# Notebook: a three-helix, three-strand minibinder against a DUF3889 domain-containing protein

The surface covered here is one helix and the neighbouring strands of a DUF3889 domain-containing protein from Bacillaceae; the sequence used may be one domain of it. The binder is a minibinder of 92 residues. Every structure and every outcome below was computed, and no experiment stands behind any of them.

Target sequence: MKKYFVSFMLMLALFINFQELGHAQQADYEKYGRIAMAVVKADFPNDPVRDYEYLGRKKIDNTKVEDGFRFKVQENNQLFFVTIRVNHDLTNNKLLSLTVEAQKQ

Starting binder sequence: SEVDRVEEQLRERGFSEEEIEEVLERLREALENAPERGRIVVVIDEDGSRFALAYRYRLPDGTRKRYYIFPLRDPTEDEVEALATAIAAAAR

Here is the predicted structure of the unmutated complex.
């Protein structure tokens, strides 16, 4: 009985660690997506965001990457795109810079 | 100049020379790539420990671009939201 309990606890610990690793990787780019959303809402406080898309990650150098996010923002009855690109450092998760590009009409 | 104004504000708030030079280097790099008529918006949070710089300009086709620099420490999501809101308010 004790032998099976220890094996169960080891399996549970491995499962927990595996989930944390997966969440950290998913949270990495999702964190920056939430940051991008906050910037869009600040720039367009009265215009609902209807959708967003992750555009992928571009390697800038050995430690820095750029994540792209495109938002569909509604002004009255028309949609337009706001593109956010987030430059961050993979070694320390430091947010370095962010660009906003929006075109109405 | 806006660069001189930013430097003076950082010194008044007690930032180290190394921190000031890092900020100014990134600001100069941003300005080299921006149209001459861009506008710099500087927001420093209430305790003076964090800030963001934004550089805004508009392309002839009506596209608006904004560049944010977070030079001193990694902000949380809530801190970025607050800074972006303050920058948007200051830019209006």
């Amino acid at each position: 009985m004790k032998k099976y309990f220890v094996s169960f606890m080891l399996m549970l610990a491995l499962f927990i660690n595996f989930q944390e690793l997966g969440h950290a990787q998913q949270a990495d780019y999702e964190k920056y997506g939430r940051i991008a959303m906050a910037v869009v809402k600040a720039d367009f406080p009265n215009d609902p965001v209807r959708d967003y898309e992750y555009l992928g990650r571009k390697k800038i150098d050995n430690t820095k990457v750029e994540d792209g996010f495109r938002f569909k923002v509604q002004e009255n009855n028309q949609l337009f795109f706001v593109t956010i690109r987030v430059n961050h450092d993979l070694t320390n998760n430091k947010l370095l810079s962010l660009t906003v590009e929006a075109q109405k009409q | 100049s806006e660069v001189d104004r930013v430097e003076e504000q950082l010194r008044e708030r007690g930032f180290s020379e190394e921190e000031i030079e890092e900020v100014l280097e990134r600001l100069r790099e941003a300005l080299e790539n921006a149209p001459e008529r861009g506008r710099i918006v500087v927001v420093i949070d209430e305790d003076g420990s964090r800030f963001a710089l934004a550089y805004r300009y508009r392309l002839p086709d009506g596209t608006r671009k904004r560049y944010y620099i977070f030079p001193l420490r990694d902000p949380t999501e809530d801190e970025v939201e607050a800074l972006a809101t303050a920058i948007a308010a200051a830019a209006r």

On the target, the helix offered a mixed face: basic K31 and R34, greasy I35 and V39, small A38 and A42, and acidic D43. Beside it, the strand from L95 to A102 exposed its backbone edge and several greasy side chains. The binder met these with two elements. Its strand 3 (T63 to F70) paired backbone to backbone with the target strand, while its helix 3 (E77, V80, E81, A84) lay against the target helix. Between them, the loop residue D74 formed a salt bridge with target K31.

## 1. G62P

The substitution was G to P at position 62, where binder strand 3 begins. G62 came only faintly near target A102. The mutant was predicted to be harmful. The model gave no reliable placement, so there were no new contacts to read. Proline is rigid and lacks a backbone N-H, which may have disturbed the strand. The parent sequence stayed as it was.

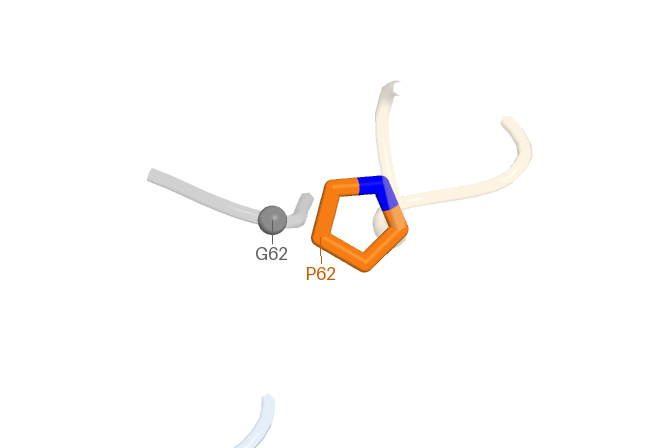
G62P is shown close up, with the old side chain in gray and the new one in orange; no target residue is close enough to be drawn. In every panel, a dashed line is a polar contact in that particular model; the text follows the consensus of the predictions, so the two can differ.

## 2. V80E

V to E at position 80 changed the middle of binder helix 3, where V80 packed against target I35. This, too, was predicted to be harmful, again without a trustworthy pose. A likely reason is that a charged side chain is a poor partner for greasy I35. The substitution was dropped.

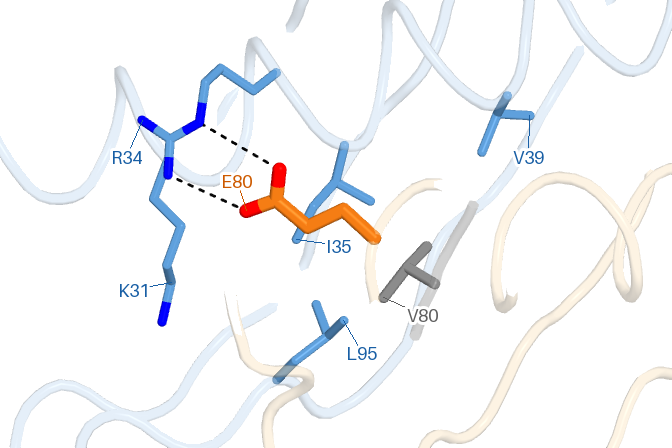
V80E is shown close up with target residues K31, R34, I35, V39 and L95.

## 3. F70E

Next came F to E at position 70, at the end of strand 3. F70 lay across target L95, L96 and S97, and its backbone paired with L96. Predicted effect: harmful, with no dependable pose. Swapping an aromatic ring for a negative charge probably cost the greasy contact with the leucines. The parent sequence was kept.

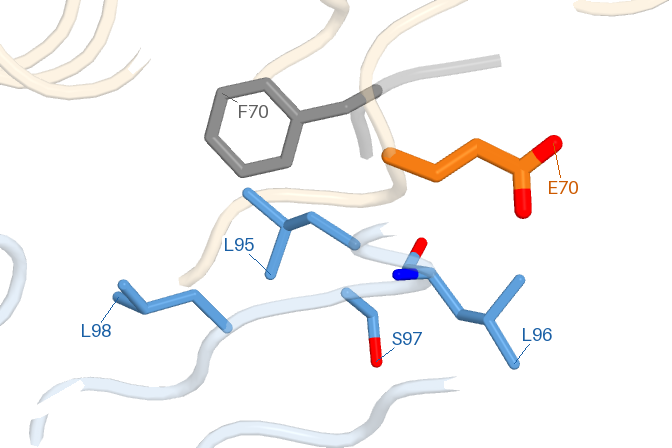
F70E is shown close up with target residues L95, L96, S97 and L98.

## 4. R66P and P71L

Two substitutions came together: R to P at position 66 and P to L at position 71. In strand 3, R66 formed a salt bridge with target D43, packed on V100 and paired with its backbone. In the loop that follows, the backbone of P71 hydrogen-bonded to K94. The mutant was predicted to be harmful, and its pose could not be trusted. Proline in a pairing strand is a plausible cause, but the two changes were not separated. Neither was carried forward.

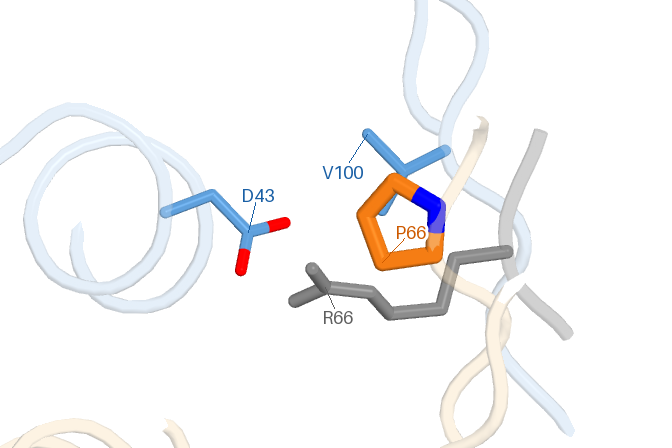
R66P is shown close up with target residues D43 and V100.

## 5. R66L, Y67V and L72G

This mutant combined R to L at position 66, Y to V at position 67 and L to G at position 72. R66 held the contacts just described, Y67 packed on target T99, and loop residue L72 only grazed K94. The combination was predicted to be strongly helpful, and all three substitutions entered the parent sequence.

L66 kept its packing and backbone pairing with V100 but gave up the salt bridge to D43, to which the binder's Y68 now hydrogen-bonded. V67 sat lightly near L98 and T99. The backbone of G72 bonded to K94, replacing the bond from P71. Glycine's flexibility may have allowed that exchange, though the contacts don't account for so large a gain, nor show which substitution brought it.

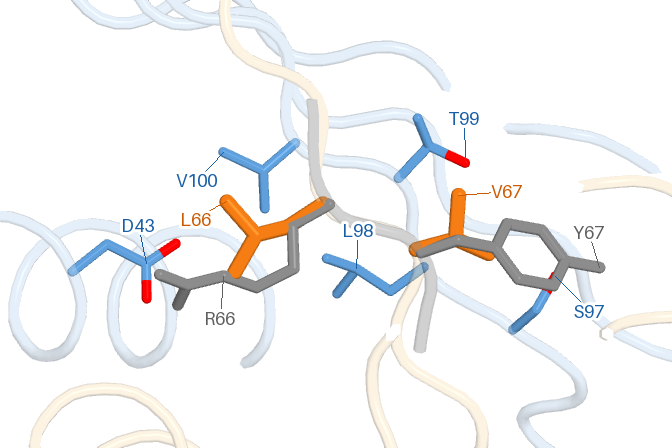
R66L and Y67V are shown close up with target residues D43, S97, L98, T99 and V100.

## 6. R64S, K65N and E81M

Here R became S at position 64, K became N at position 65, and E became M at position 81. R64 paired through its backbone with target A102, K65 packed on E101 and formed a salt bridge with it, and E81 on helix 3 packed on A38. The mutant was predicted to be harmful.

S64 kept the backbone pairing, and N65 and M81 kept their packing. The salt bridge to E101 was gone, however, and L66 no longer packed on V100. Losing a positive charge opposite E101 may have contributed, but the three changes can't be told apart. The parent sequence was unchanged.

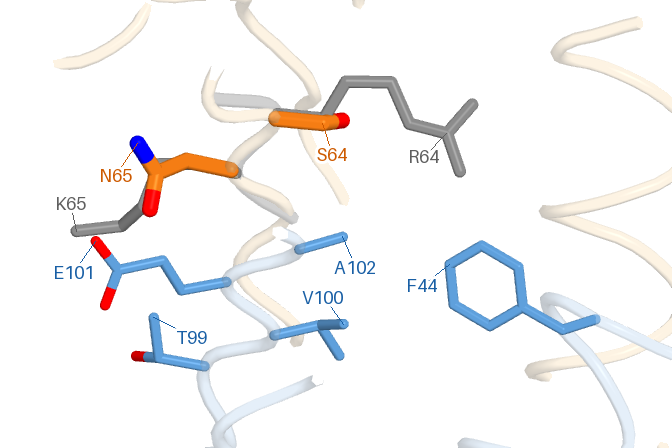
R64S and K65N are shown close up with target residues F44, T99, V100, E101 and A102.

## 7. A84D

A to D at position 84 was tested alone, near the end of helix 3, where the small A84 packed on target V39. It was predicted to be strongly harmful. D84 packed on A42 instead and sat close to D43, a residue of like charge. Nearby, V80 shifted from I35 to A38 and V39, D74 packed on L95, and both K65 and E81 lost their packing. The likely reason is that a larger, polar side chain suited this tight spot badly, with repulsion from D43 adding to the cost. A84 was retained.

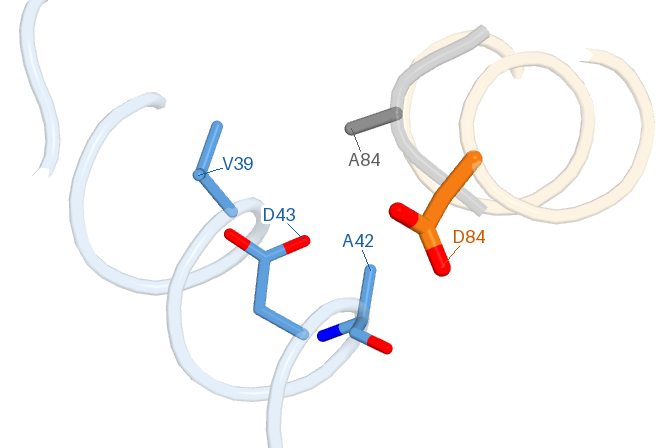
A84D is shown close up with target residues V39, A42 and D43.

## 8. L66P and E81R

The pair was L to P at position 66 and E to R at position 81. L66 packed on target V100 and paired with its backbone; E81 packed on A38. Strongly harmful was the prediction. P66 still showed both contacts with V100, while R81 only skimmed A38. Proline's rigidity within the strand may have mattered, but the contacts explain little and the pair was not split. Both were discarded.

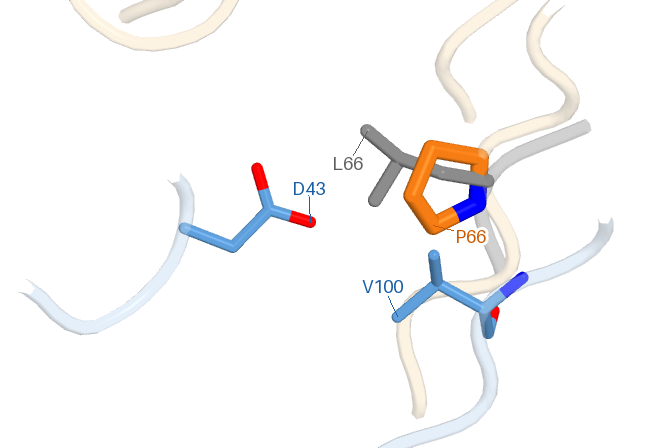
L66P is shown close up with target residues D43 and V100.

## 9. E77D

E to D at position 77 shortened an acidic side chain at the start of helix 3. E77 packed on target R34 and formed a salt bridge with it. The mutant was predicted to be harmful, even though D77 kept both contacts. Elsewhere R26 gained packing on L96, D74 gained packing on L95, and the backbone of F70 bonded to K94, while E81 lost A38. The listed contacts don't explain the decline; the shorter side chain may simply have fitted less well. The parent sequence stood.

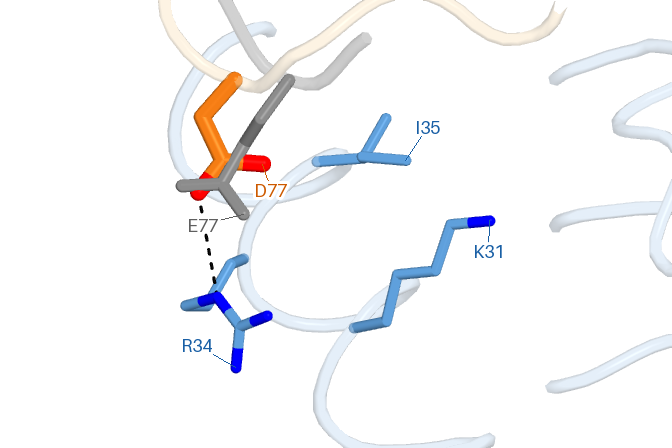
E77D is shown close up with target residues K31, R34 and I35.

## 10. F70N and E77S

F to N at position 70 was joined by E to S at position 77. F70 packed on target L95, and E77 held R34 by packing and a salt bridge. The mutant was predicted to be harmful.

N70 was not idle: its side chain hydrogen-bonded to the backbone of L95, it packed on L95 and L96, and its backbone paired with L96. S77, by contrast, only brushed R34, I35 and A38, and L66 lost its packing on V100. The missing charge opposite R34 is a plausible cause, though the loss of the aromatic ring can't be excluded. Neither was kept.

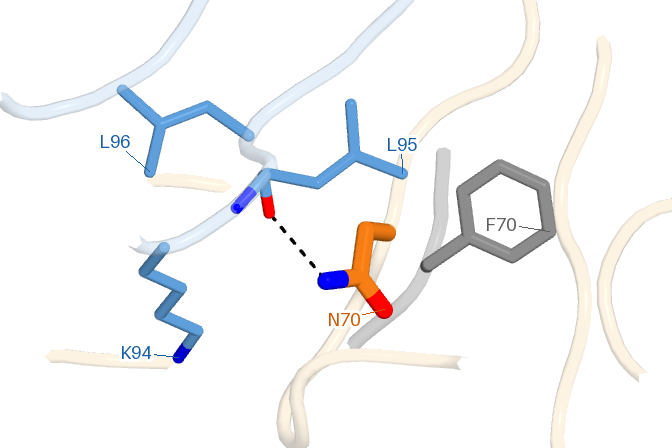
F70N is shown close up with target residues K94, L95 and L96.

## 11. Y68I and R92P

Y to I at position 68 was paired with R to P at position 92. Y68, in strand 3, packed on target V39, L98 and V100, hydrogen-bonded to D43 and paired with the backbone of L98. R92, at the binder's tail, had no steady contact. The mutant was predicted to be helpful, and both substitutions were carried forward.

I68 kept only the backbone pairing with L98. The binder's R56 now formed a salt bridge with D43 and F70 added S97, while E77 lost its packing on R34 and V80 lost I35. The new charge pair at D43 may have offset the lost tyrosine contacts; the share due to R92P is unknown.

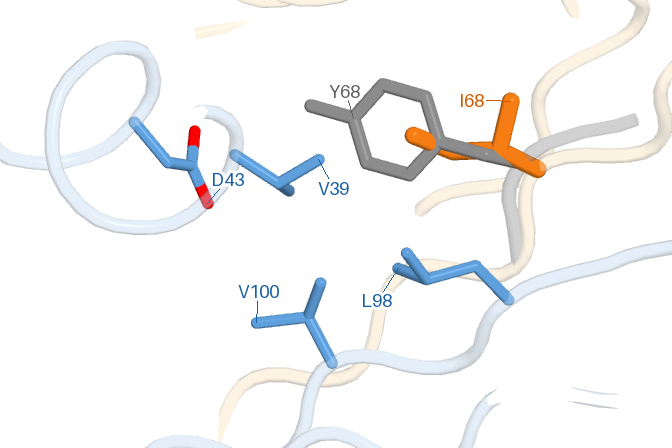
Y68I is shown close up with target residues V39, D43, L98 and V100.

## 12. D74W and E77L

This mutant replaced two acids: D with W at position 74 and E with L at position 77. D74 formed a salt bridge with target K31, packed on K94 and hydrogen-bonded through its side chain to the backbone of L95. E77 formed a salt bridge with R34 and packed on I35. The prediction was strongly harmful. W74 merely touched the edge of K94, and L77 kept only I35. Losing two negative charges opposite basic residues probably hurt, in proportions that remain unknown. The parent sequence did not change.

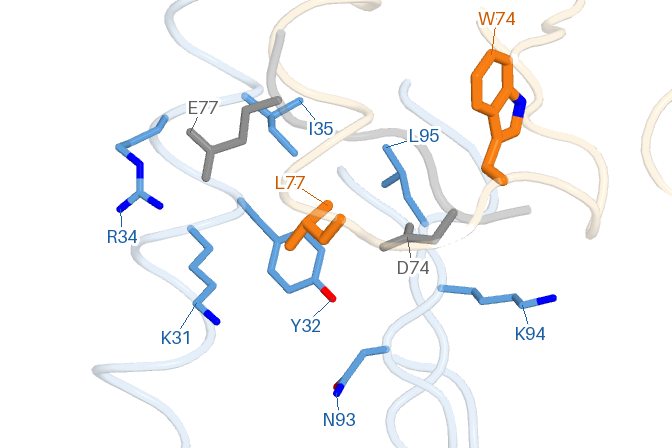
D74W and E77L are shown close up with target residues K31, Y32, R34, I35, N93, K94 and L95.

## 13. L53I

L to I at position 53 fell in binder strand 2, away from the interface; L53 had no steady target contact. It was predicted to be helpful and joined the parent sequence. I53 touched nothing on the target either, though E77 regained its packing on R34. Any benefit was presumably indirect, perhaps because a branched side chain suits a strand, but the contacts don't settle it.

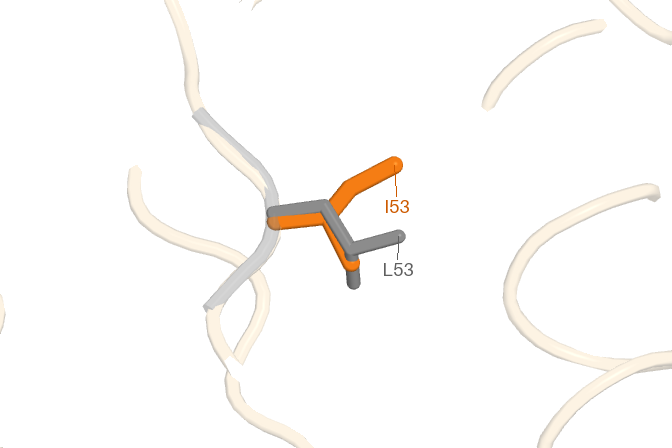
L53I is shown close up; no target residue is close enough to be drawn.

## 14. V41E, R64E and L66R

Three substitutions were combined: V to E at position 41, R to E at position 64 and L to R at position 66. V41, in strand 1, had no steady contact. R64 packed on target F44 and paired with the backbone of A102, and L66 packed on V100 and paired with its backbone. Together they were predicted to be harmless, with no clear gain or loss, and were not carried forward.

E64 stayed only loosely near V100, E101 and A102. R66 kept the backbone pairing and formed a salt bridge with D43, while R56 lost its own. E22 gained a salt bridge with K94, and K65 packed on T99. One charge pair at D43 replacing another may help explain the balance.

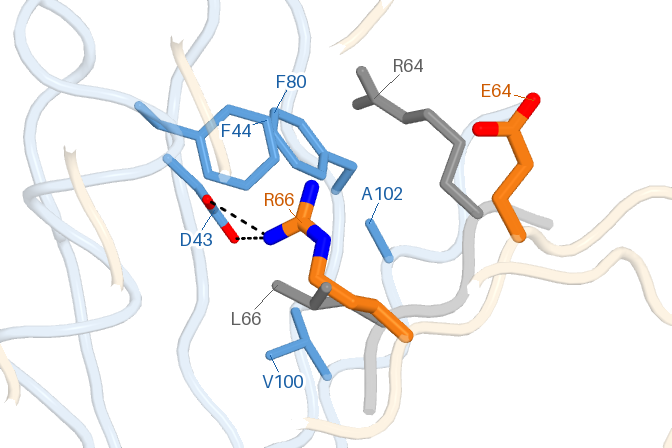
L66R and R64E are shown close up with target residues D43, F44, F80, V100 and A102.

## 15. R26A and A84N

R to A at position 26 accompanied A to N at position 84. R26, on helix 2, lay loosely near target K64, N87, L96 and S97; A84 packed on V39. The mutant was predicted to be strongly harmful. A26 reached nothing, N84 packed on V39 and A42, D74 gained L95, and E77 lost I35. A bulkier polar group at position 84 may again have been unwelcome, but the loss of R26 is an equally open explanation. Both were rejected.

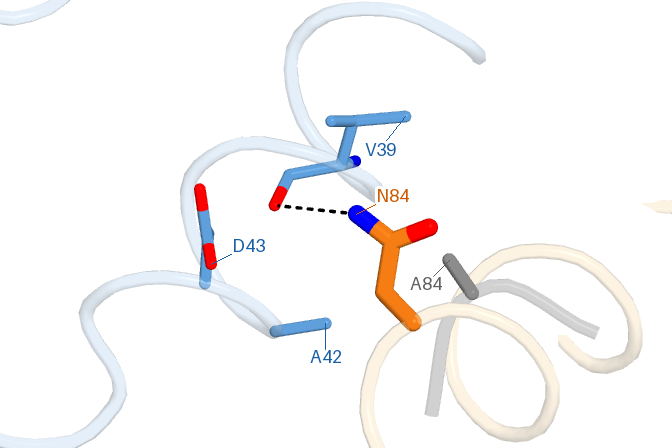
A84N is shown close up with target residues V39, A42 and D43.

## 16. R26K, R64V and E77D

This mutant carried R to K at position 26, R to V at position 64 and E to D at position 77. R26 was loosely placed as before, R64 packed on target F44 and paired with A102, and E77 packed on R34 and I35 with a salt bridge to R34. The set was predicted to be harmless, and the parent sequence was retained.

K26 packed on S97. V64 kept the backbone pairing but lost F44, and D77 kept the salt bridge without the packing. Lysine preserves arginine's positive charge, so its firmer contact may have offset losses elsewhere.

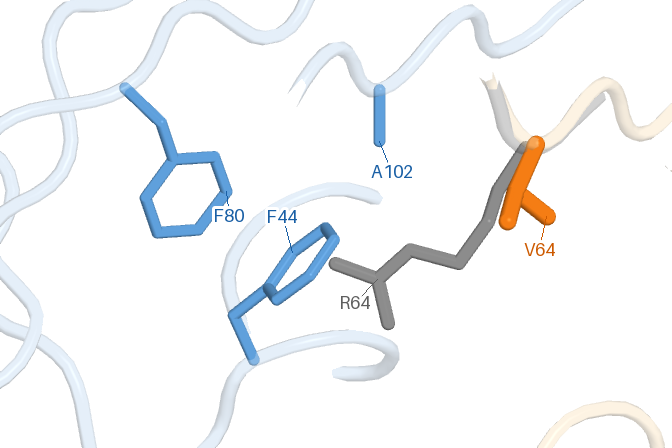
R64V is shown close up with target residues F44, F80 and A102.

## 17. E77D

E to D at position 77 was then tried alone in the current parent sequence, where E77 packed on target R34 and I35 and formed a salt bridge with R34. It was predicted to be harmful. D77 kept only the salt bridge. I68 gained V39, D74 gained L95 and the backbone of F70 bonded to K94, but E81 lost A38. Aspartate has the same charge with less reach, which probably cost the packing. E77 remained.

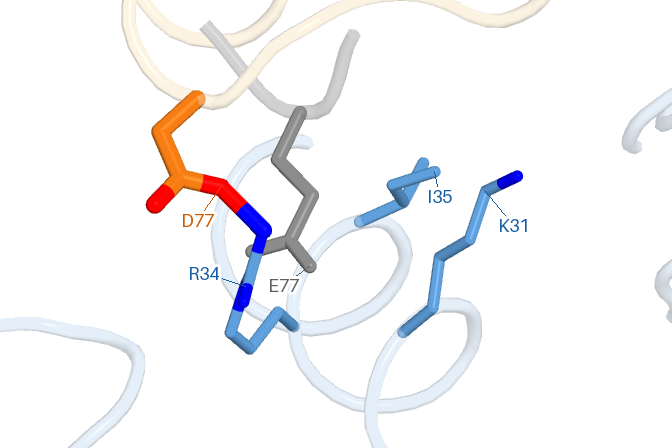
E77D is shown close up with target residues K31, R34 and I35.

## 18. R64L, V67T and I69A

The substitutions were R to L at position 64, V to T at position 67 and I to A at position 69, all in strand 3. R64 packed on target F44 and paired with A102, V67 packed on T99, and I69 lay lightly by L96 and S97. Strongly harmful was the predicted result. L64 lost F44 but kept its backbone pairing, and positions 67 and 69 kept their contacts. That is too little change to explain the drop; reduced greasy bulk at 67 and 69 may have weakened the strand itself. None was adopted.

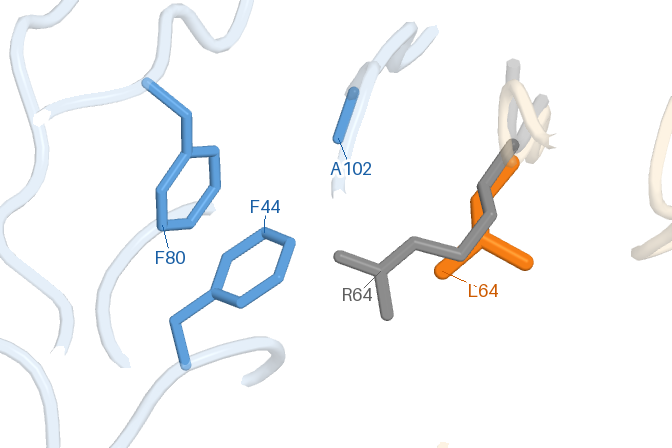
R64L is shown close up with target residues F44, F80 and A102.

## 19. Q9L

Q to L at position 9 changed binder helix 1, where Q9 had no steady target contact. It was predicted to be helpful and was carried forward. L9 made no target contact either, so the interface offers no explanation; a greasy side chain may have helped the binder's own packing.

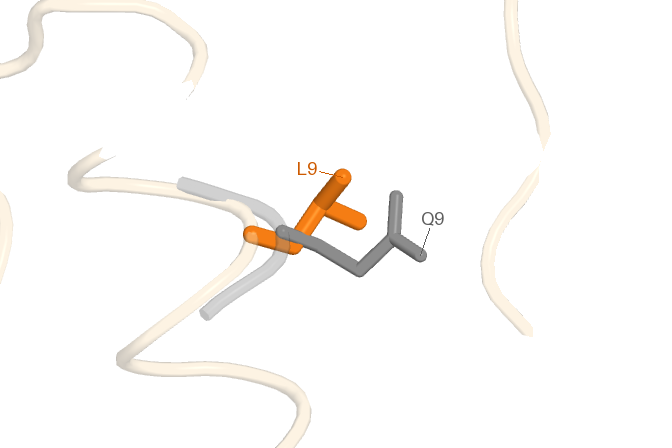
Q9L is shown close up; no target residue is close enough to be drawn.

## The best design

The last parent sequence was the best overall, predicted to be strongly helpful relative to the start. It carried Q9L, L53I, R66L, Y67V, Y68I, L72G and R92P.

Final binder sequence: SEVDRVEELLRERGFSEEEIEEVLERLREALENAPERGRIVVVIDEDGSRFAIAYRYRLPDGTRKLVIIFPGRDPTEDEVEALATAIAAAAP

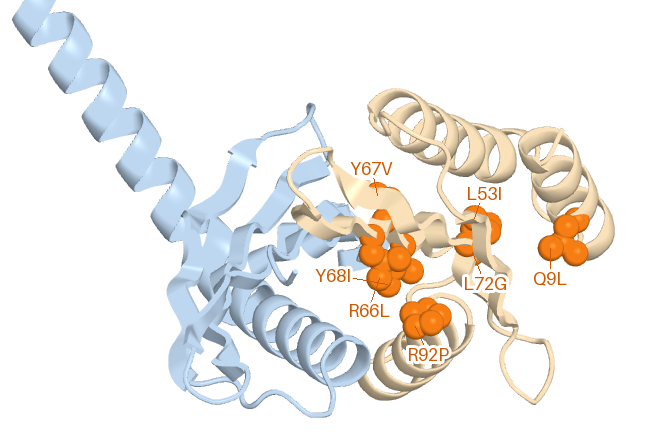
The whole final complex is shown with the target in pale blue, the binder in pale orange, and the side chains that differ from the start as orange spheres.

## What this target wants from a binder

The predictions favored a strand that pairs with target L96, L98, V100 and A102, flanked by a helix with acids near the basic residues and small or greasy side chains deeper in. At position 70, an aromatic side chain suited the L95 to S97 stretch: glutamate alone was harmful, and asparagine was harmful in company. Position 66 accepted leucine or, within a harmless trio, arginine; both mutants with proline there did poorly, though never with proline alone. Isoleucine at 68 and glycine at 72 belonged to helpful combinations, so their own shares are unproven.

On the helix side, position 77 favored glutamate, whose charge and length both suited R34. Aspartate was harmful both times it was tried alone, though harmless within one trio. Position 80 called for a greasy side chain against I35, and position 84 for a small one beside V39 and A42; aspartate there was strongly harmful. D74 matched K31 and K94 well, but its replacement was tested only alongside a change at 77. A positive charge at position 65 suited E101, with similar doubt.

What the predictions advise against is acid facing I35 or the leucines, bulk or negative charge near A42 and D43, and proline in the pairing strand. They also suggest looking beyond the interface, since L53I and Q9L each helped without touching the target.